# Mutating a minibinder against TsaE

The target is the tRNA threonylcarbamoyladenosine biosynthesis protein TsaE from Bacillota.

Target sequence: MALVWRTRSAGETEEFGRLLATVLLPGDVLCLHGDLGAGKTVLARGIARGLGITGPVTSPTFTLINEYSGRLPLYHMDVYRLDGPGDMADLGYEEYFYGDGVTLVEWAGRIEEVLPSERLDIYLKGFPGEPELREILLIPRGKRYEELVKELSALARAGY

Starting minibinder: MDEFEKLFAEKMENALKTGGDASKIDDSMPEERRQELMEWGGIIVKILAEYAKENGMTLEEGEEFMDEFLKNSSLVNEFRDRKNQ

This is the structural model for those sequences.
Amino acid sequence: MALVWRTRSAGETEEFGRLLATVLLPGDVLCLHGDLGAGKTVLARGIARGLGITGPVTSPTFTLINEYSGRLPLYHMDVYRLDGPGDMADLGYEEYFYGDGVTLVEWAGRIEEVLPSERLDIYLKGFPGEPELREILLIPRGKRYEELVKELSALARAGY
Amino acid sequence: MDEFEKLFAEKMENALKTGGDASKIDDSMPEERRQELMEWGGIIVKILAEYAKENGMTLEEGEEFMDEFLKNSSLVNEFRDRKNQ
């Protein structure tokens, strides 16, 4: 089930991330797509907060991977600076994708060939004429992620 | 343009034209916003067409999938947080 959600502020986008965190399981991989400023890091911060992580959450553009400890380990990747999938081998990425934590990948399109075939693709779109408006498209790839989106949808409609 | 992309584009265009979702296209909105929403609709169509192909959908299954997506797009109006307003 593919769905589009709308948020009207950074706070709402962060709160959507908090709700999303409540349905995450060990081994989940979330791929964040969207232009610079579309809200990927705001959503990532919301997810981190929903996992009980209270420290600063910033894009790992220079560190490549930031690791956090919450109710689940959170591995936040930004692959913007990599030249492609070949550079991923040096990161030991399998430990993150196939491990016991949740992995968030910003700019995931740059490493498409090494992404798990089962994953949640999240597309964020901002609108210059309405600078706080975002649309969030969820594409579940695999049975686990179809169940995730279904559970998330039910919680959001119930007023969580 | 492949068969799924053509089918989905026609359905998206018709949905935006008929105004089934007040949050989509509105003739009263500024031209820049209208263009941005149309562009986003095109991006969605491409993503969904690729998804349908990856899942091995027949065109009939793809049509049902796209109709369900557009029907559920009324659910994209707002994040539920506003129900407490």

All structures and binding outcomes here are computational predictions, and none has been measured.

## Ser23→Val + Arg80→Tyr

The binder's loop residue Ser23 grazes target Arg6, while Arg80 in its third helix has no steady partner. Can valine and tyrosine do more?

Predicted affinity decreases sharply, and the variant has no reliable placement on TsaE. The sparse original contacts don't explain why. The starting design remains the current lead.

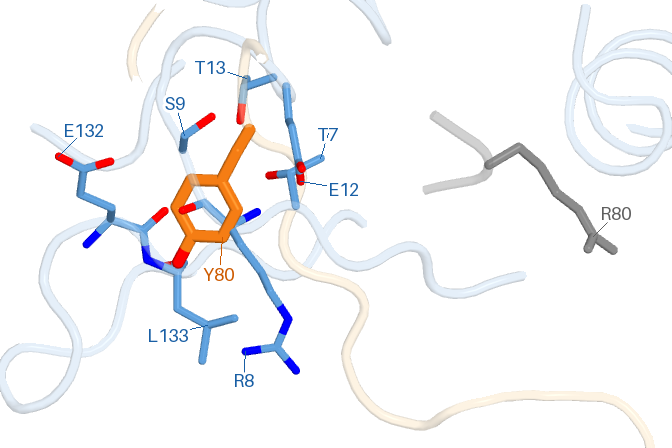
Arg80→Tyr overlaid on the earlier pose, with the old side chain gray, the new one orange and target residues, including Arg8 and Glu12, blue. Only one of the repeated predictions is pictured each time, with dashes for its possible hydrogen bonds; the text follows the consensus of the predictions, so the two can differ.

## Leu37→Phe

Leu37, in binder helix 2, rests against target Phe127. What does an aromatic ring do here?

The modelled interface improves, making this the current lead. Phe37 keeps that contact and also reaches target Arg6 and Leu133, so the larger side chain probably covers this mostly hydrophobic patch more fully.

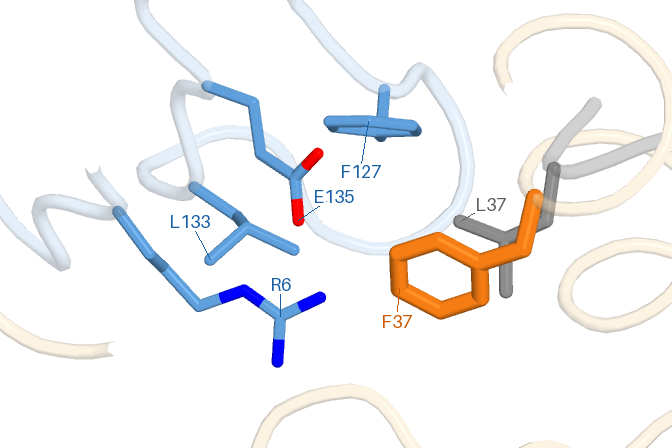
Leu37→Phe beside target Arg6, Phe127 and Leu133.

## Ser23→Asp + Glu36→Leu + Arg82→Tyr

Binder Glu36 lies against target Phe127 and Pro128 and hydrogen-bonds to the Gly129 backbone. Ser23 brushes target Arg6, and Arg82 bonds to the backbone of target Gly159. How does replacing all three fare?

The variant scores far below the current lead and cannot be docked with confidence. Losing both hydrogen bonds may contribute, though no mutation can be singled out.

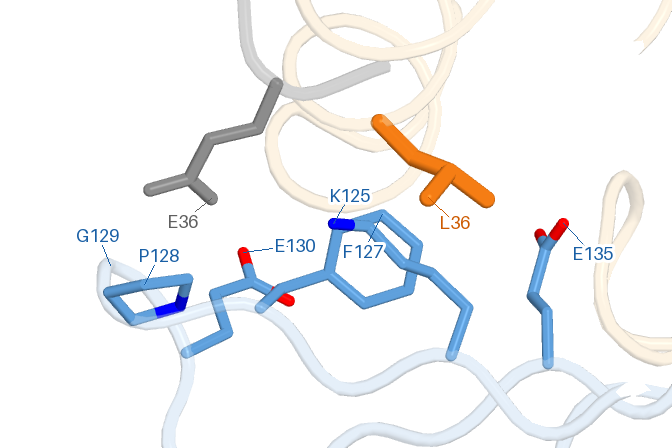
Glu36→Leu on the earlier pose, near target Phe127, Pro128 and Gly129.

## Asn55→Lys

Asn55, in binder helix 2, makes no lasting contact with TsaE. Does a positive charge there matter?

It is predicted to impair binding severely and is dropped. Lysine finds no partner either, but the binder shifts, gaining contacts with target Val4 and Trp5 while losing packing against Ala2 and a hydrogen bond to Pro140. The cause of the shift is unclear.

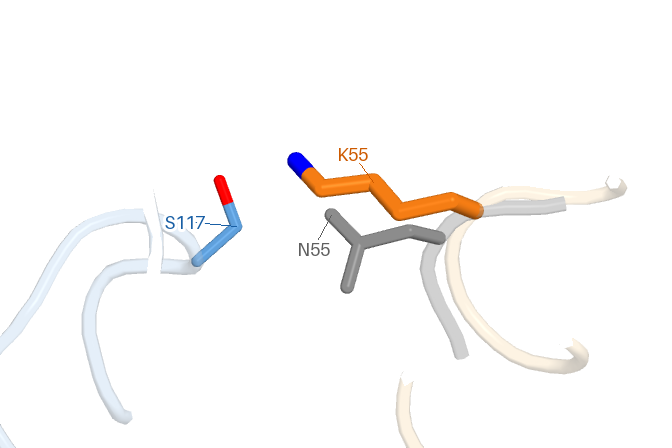
Asn55→Lys near target Ser117, with the old binder overlaid on the new pose.

## Glu78→Gln

Glu78, in binder helix 3, forms a salt bridge with target Arg8. What happens when it becomes a neutral amide?

Predicted affinity increases, and the mutation is kept. Gln78 has no steady partner, but binder Val76, Phe79 and Lys83 gain packing against target Ser153, Arg157 and Gly159, respectively. Releasing the bridge may let the helix settle against the target's C-terminal end.

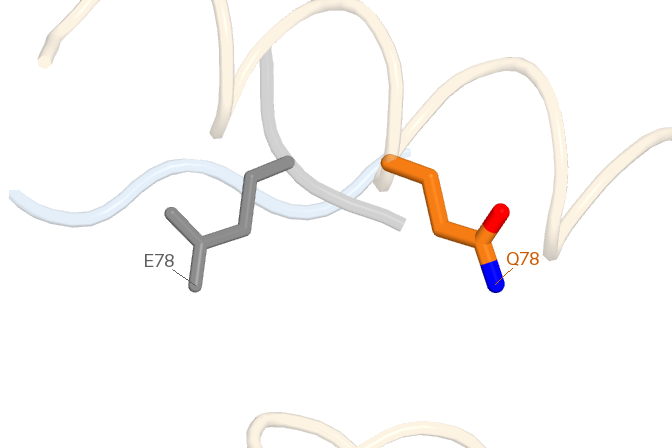
Glu78→Gln in the new pose, with no target residue close enough to draw.

## Asp21→Tyr + Asn55→Lys

Neither Asp21, in the binder's loop, nor Asn55 consistently touches TsaE. Does lysine behave differently alongside a loop tyrosine?

The pair is expected to reduce affinity greatly and is set aside. No dependable complex emerges, and the old contacts offer no explanation.

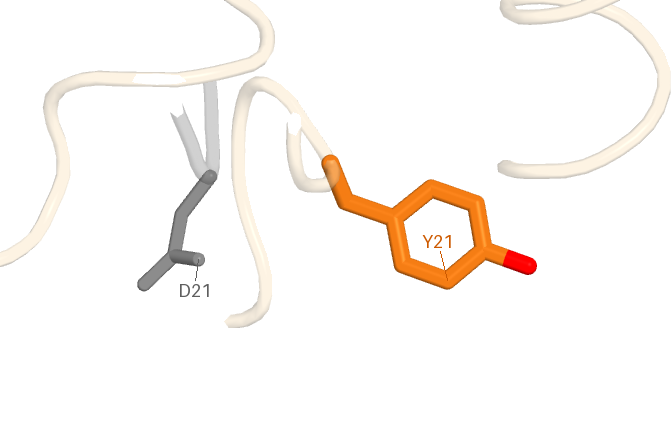
Asp21→Tyr on the earlier pose, with no target residue close enough to draw.

## Arg80→Leu

In the current lead, Arg80 packs against target Trp5, hydrogen-bonds to the Arg6 backbone and pairs with Glu12, while sitting near the like charge of Arg8. Would leucine suit this spot?

Predicted affinity decreases steeply, leaving the binding mode uncertain. In this background, arginine's polar contacts seem to outweigh any repulsion.

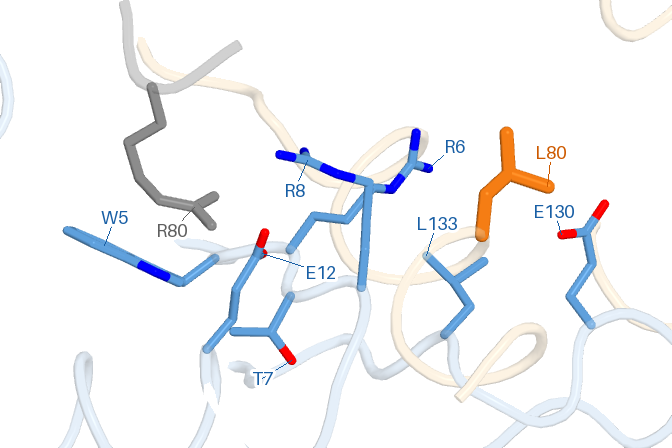
Arg80→Leu on the earlier pose, near target Trp5, Arg8 and Glu12.

## Arg80→Ile

What about beta-branched isoleucine in place of the same arginine, next to target Trp5 and Glu12?

This variant also scores far below the current lead, without a convincing pose. Again, the likely cost is polar contacts lost with nothing to compensate.

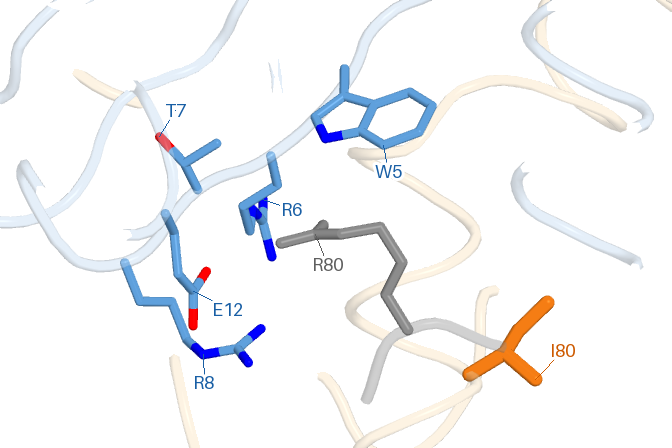
Arg80→Ile on the earlier pose, near target Trp5, Arg6 and Glu12.

## Trp40→Phe + Tyr51→Phe

In binder helix 2, Trp40 lies across target Lys125, Phe127 and Leu137 and hydrogen-bonds to Glu135. Binder Tyr51 covers target Ile139 and Pro140, bonding to the latter's backbone. Are plain rings enough?

The modelled interface deteriorates badly, with no trustworthy arrangement, so both originals stay. Phenylalanine can make neither hydrogen bond and is smaller than tryptophan, and any of these losses could matter.

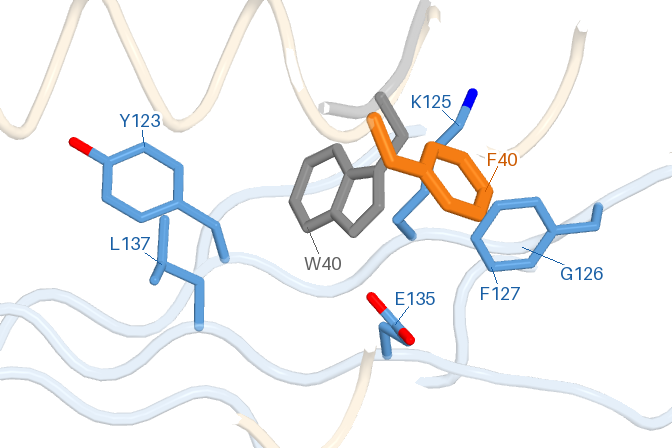
Trp40→Phe on the earlier pose, among target Lys125, Phe127, Glu135 and Leu137.

## Phe37→Asn + Phe79→Leu + Lys83→Gln

Binder Phe37 touches target Phe127 and Leu133. In helix 3, Phe79 leans on target Arg157, and Lys83 bonds to the backbone of target Gly159. Can smaller side chains serve?

Together they are predicted to impair binding heavily, and no clear docking remains. Polar asparagine on a hydrophobic patch is one plausible cause among the three.

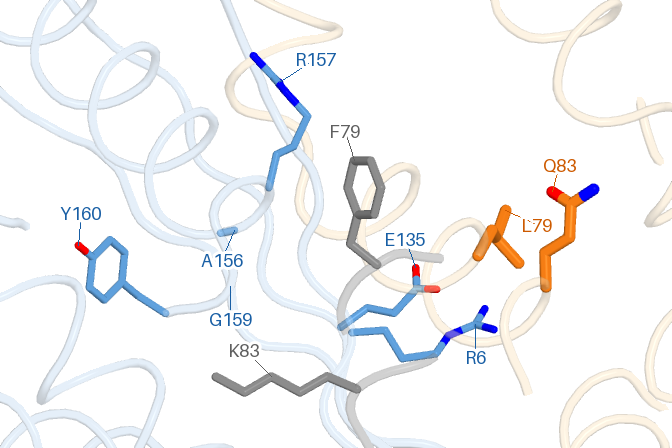
Phe79→Leu + Lys83→Gln on the earlier pose, near target Arg157, Gly159 and Tyr160.

## Leu48→Arg + Phe65→Tyr

Binder Leu48, in helix 2, skims target Ala2 and Ile139, while binder Phe65, in helix 3, presses on that same alanine. How are more polar replacements received?

Predicted affinity falls a long way, and the binder's position is unresolved. The new groups may disturb nonpolar packing, either at the interface or between the binder's helices.

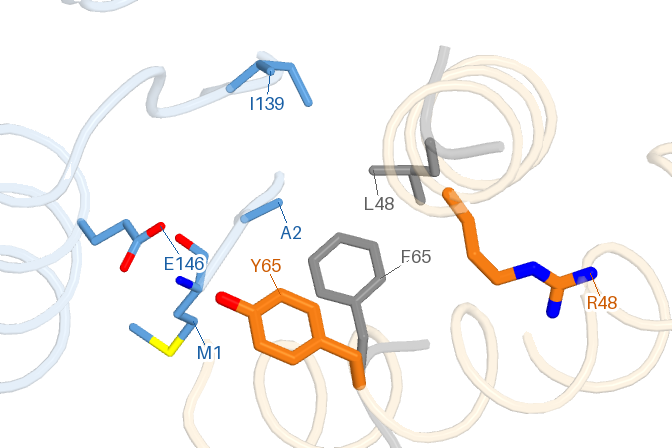
Leu48→Arg + Phe65→Tyr on the earlier pose, near target Ala2 and Ile139.

## Phe65→Ile + Arg80→Gly

Binder helix 3 meets target Ala2 through Phe65, and target Trp5, Arg6 and Glu12 through Arg80. What does trimming both do?

It is expected to reduce affinity drastically, with no credible complex, and the current lead stands. Glycine removes a side chain and tends to loosen helices, but losing the Phe65 ring could also contribute.

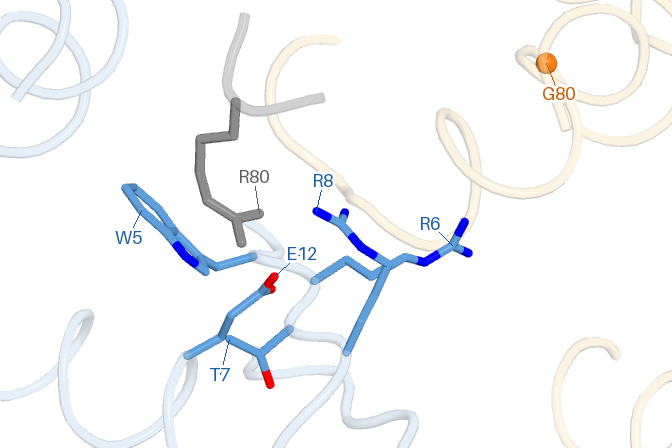
Arg80→Gly on the earlier pose, near target Trp5, Arg6 and Glu12.

## Asp21→Tyr + Asn55→Lys + Arg80→Ile

Binder Asp21 and Asn55 still lack partners, and Arg80 still holds target Trp5, Arg6 and Glu12. What happens when these previously tried mutations are combined?

The variant scores above the current lead and replaces it, although the first two as a pair, and the third alone, scored far below. Tyr21 packs against target Val4 and hydrogen-bonds to target Glu135, Lys55 pairs with target Glu146, and Ile80 retains target Trp5. Binder Ser23 also gains a hydrogen bond to target Glu135, and Asp81 a salt bridge to target Arg6.

These polar links may compensate for those of arginine, though the contacts don't explain why the benefit appears only in combination.

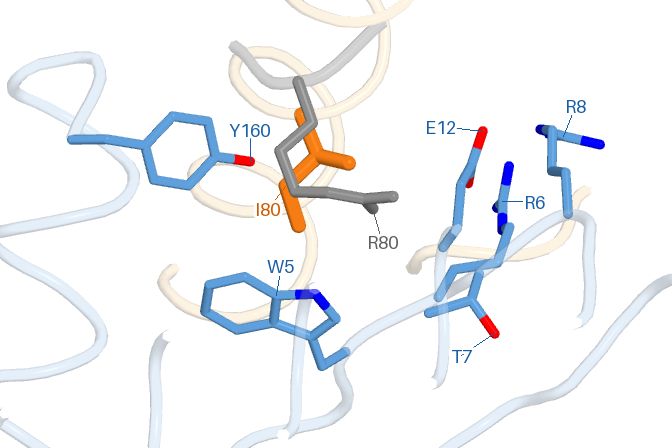
Arg80→Ile beside target Trp5, Glu12 and Tyr160.

## Glu36→Ala + Ile47→Gly + Phe65→Asn

Binder Glu36 holds the target's Phe127–Gly129 loop, Ile47 sits on target Tyr123, Leu137 and Ile139, and Phe65 meets target Ala2. Can all three shrink?

The modelled interface deteriorates severely, and no pose is well supported. Stripping packing from three sites probably costs too much, although their shares cannot be separated.

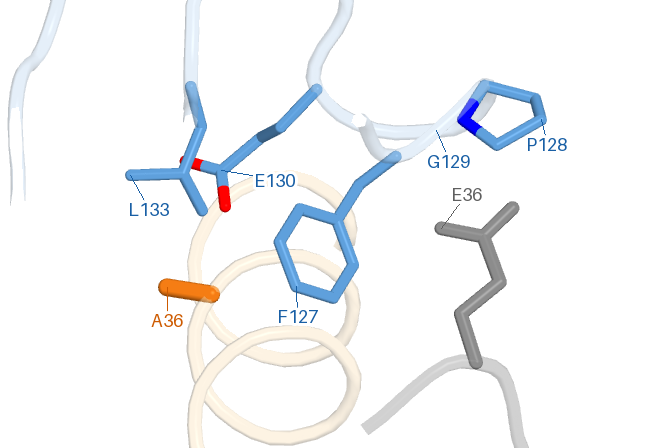
Glu36→Ala on the earlier pose, near target Phe127, Pro128 and Gly129.

## Glu54→Ser

Glu54, in binder helix 2, forms a salt bridge with target Arg141. What does removing this charge do?

Predicted affinity decreases dramatically and the docking becomes uncertain, so glutamate stays. Serine is short and neutral, which suggests that this bridge, unlike the one at binder position 78, is an anchor.

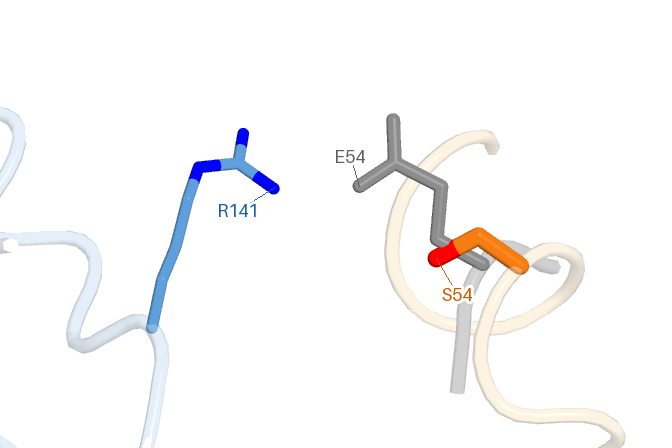
Glu54→Ser on the earlier pose, beside target Arg141.

## Ala22→Val + Ser23→Glu

In the binder's loop, the Ala22 backbone hydrogen-bonds to target Arg6, and Ser23 bonds to target Glu135. How do added bulk and negative charge fare?

They are expected to enhance affinity, and both are kept. Val22 nestles against target Val4 and Arg6, while Glu23 forms a salt bridge with that arginine. These gains apparently outweigh the loss of binder Asp81's bridge to it and of binder Arg33's packing against target Glu130. Neither mutation can be credited alone.

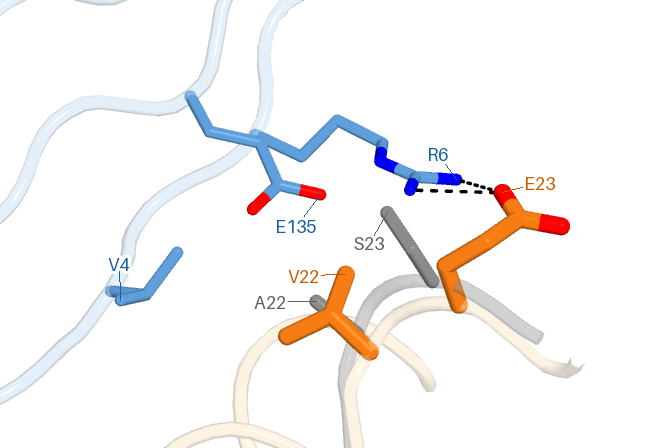
Ala22→Val + Ser23→Glu beside target Val4, Arg6 and Glu135.

## The resulting design

The best design scores far above the start and has a confidently predicted interface. It carries Asp21→Tyr + Ala22→Val + Ser23→Glu + Leu37→Phe + Asn55→Lys + Glu78→Gln + Arg80→Ile.

Final sequence: MDEFEKLFAEKMENALKTGGYVEKIDDSMPEERRQEFMEWGGIIVKILAEYAKEKGMTLEEGEEFMDEFLKNSSLVNQFIDRKNQ

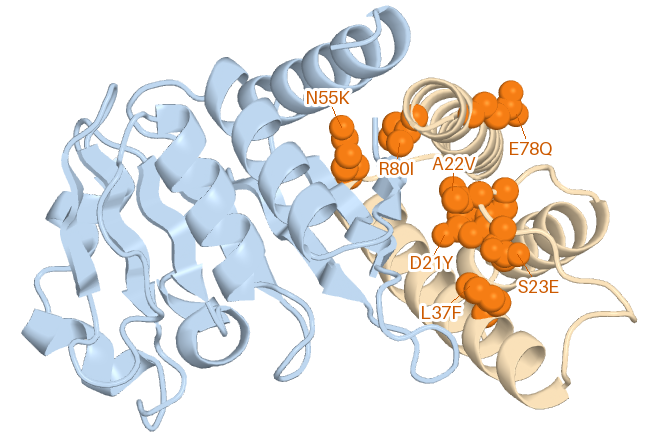
The final complex, with TsaE pale blue, the binder pale orange and mutated side chains as orange spheres.

## What TsaE wants from a binder

The predictions favor a helix that lays large aromatic and aliphatic side chains (Phe37, Trp40, Ile47 and Tyr51) across target Phe127, Leu133, Leu137 and Ile139. Binder Glu36, Trp40 and Tyr51 supply hydrogen bonds, and position 54 is best left acidic, facing target Arg141.

Along helix 3, the preferred model puts hydrophobic Phe65, Phe69, Val76 and Ile80 against the target's Ala2–Trp5 stretch, with neutral glutamine favored over glutamate at 78. The binder's loop adds a tyrosine for target Glu135, and a valine and an acid around target Arg6.

The predictions argue against shrinking several packing residues at once, removing the Glu54 bridge, or replacing Arg80 without compensating contacts. Context matters: Ile80 is favored here only alongside Tyr21 and Lys55, so the three are best carried together.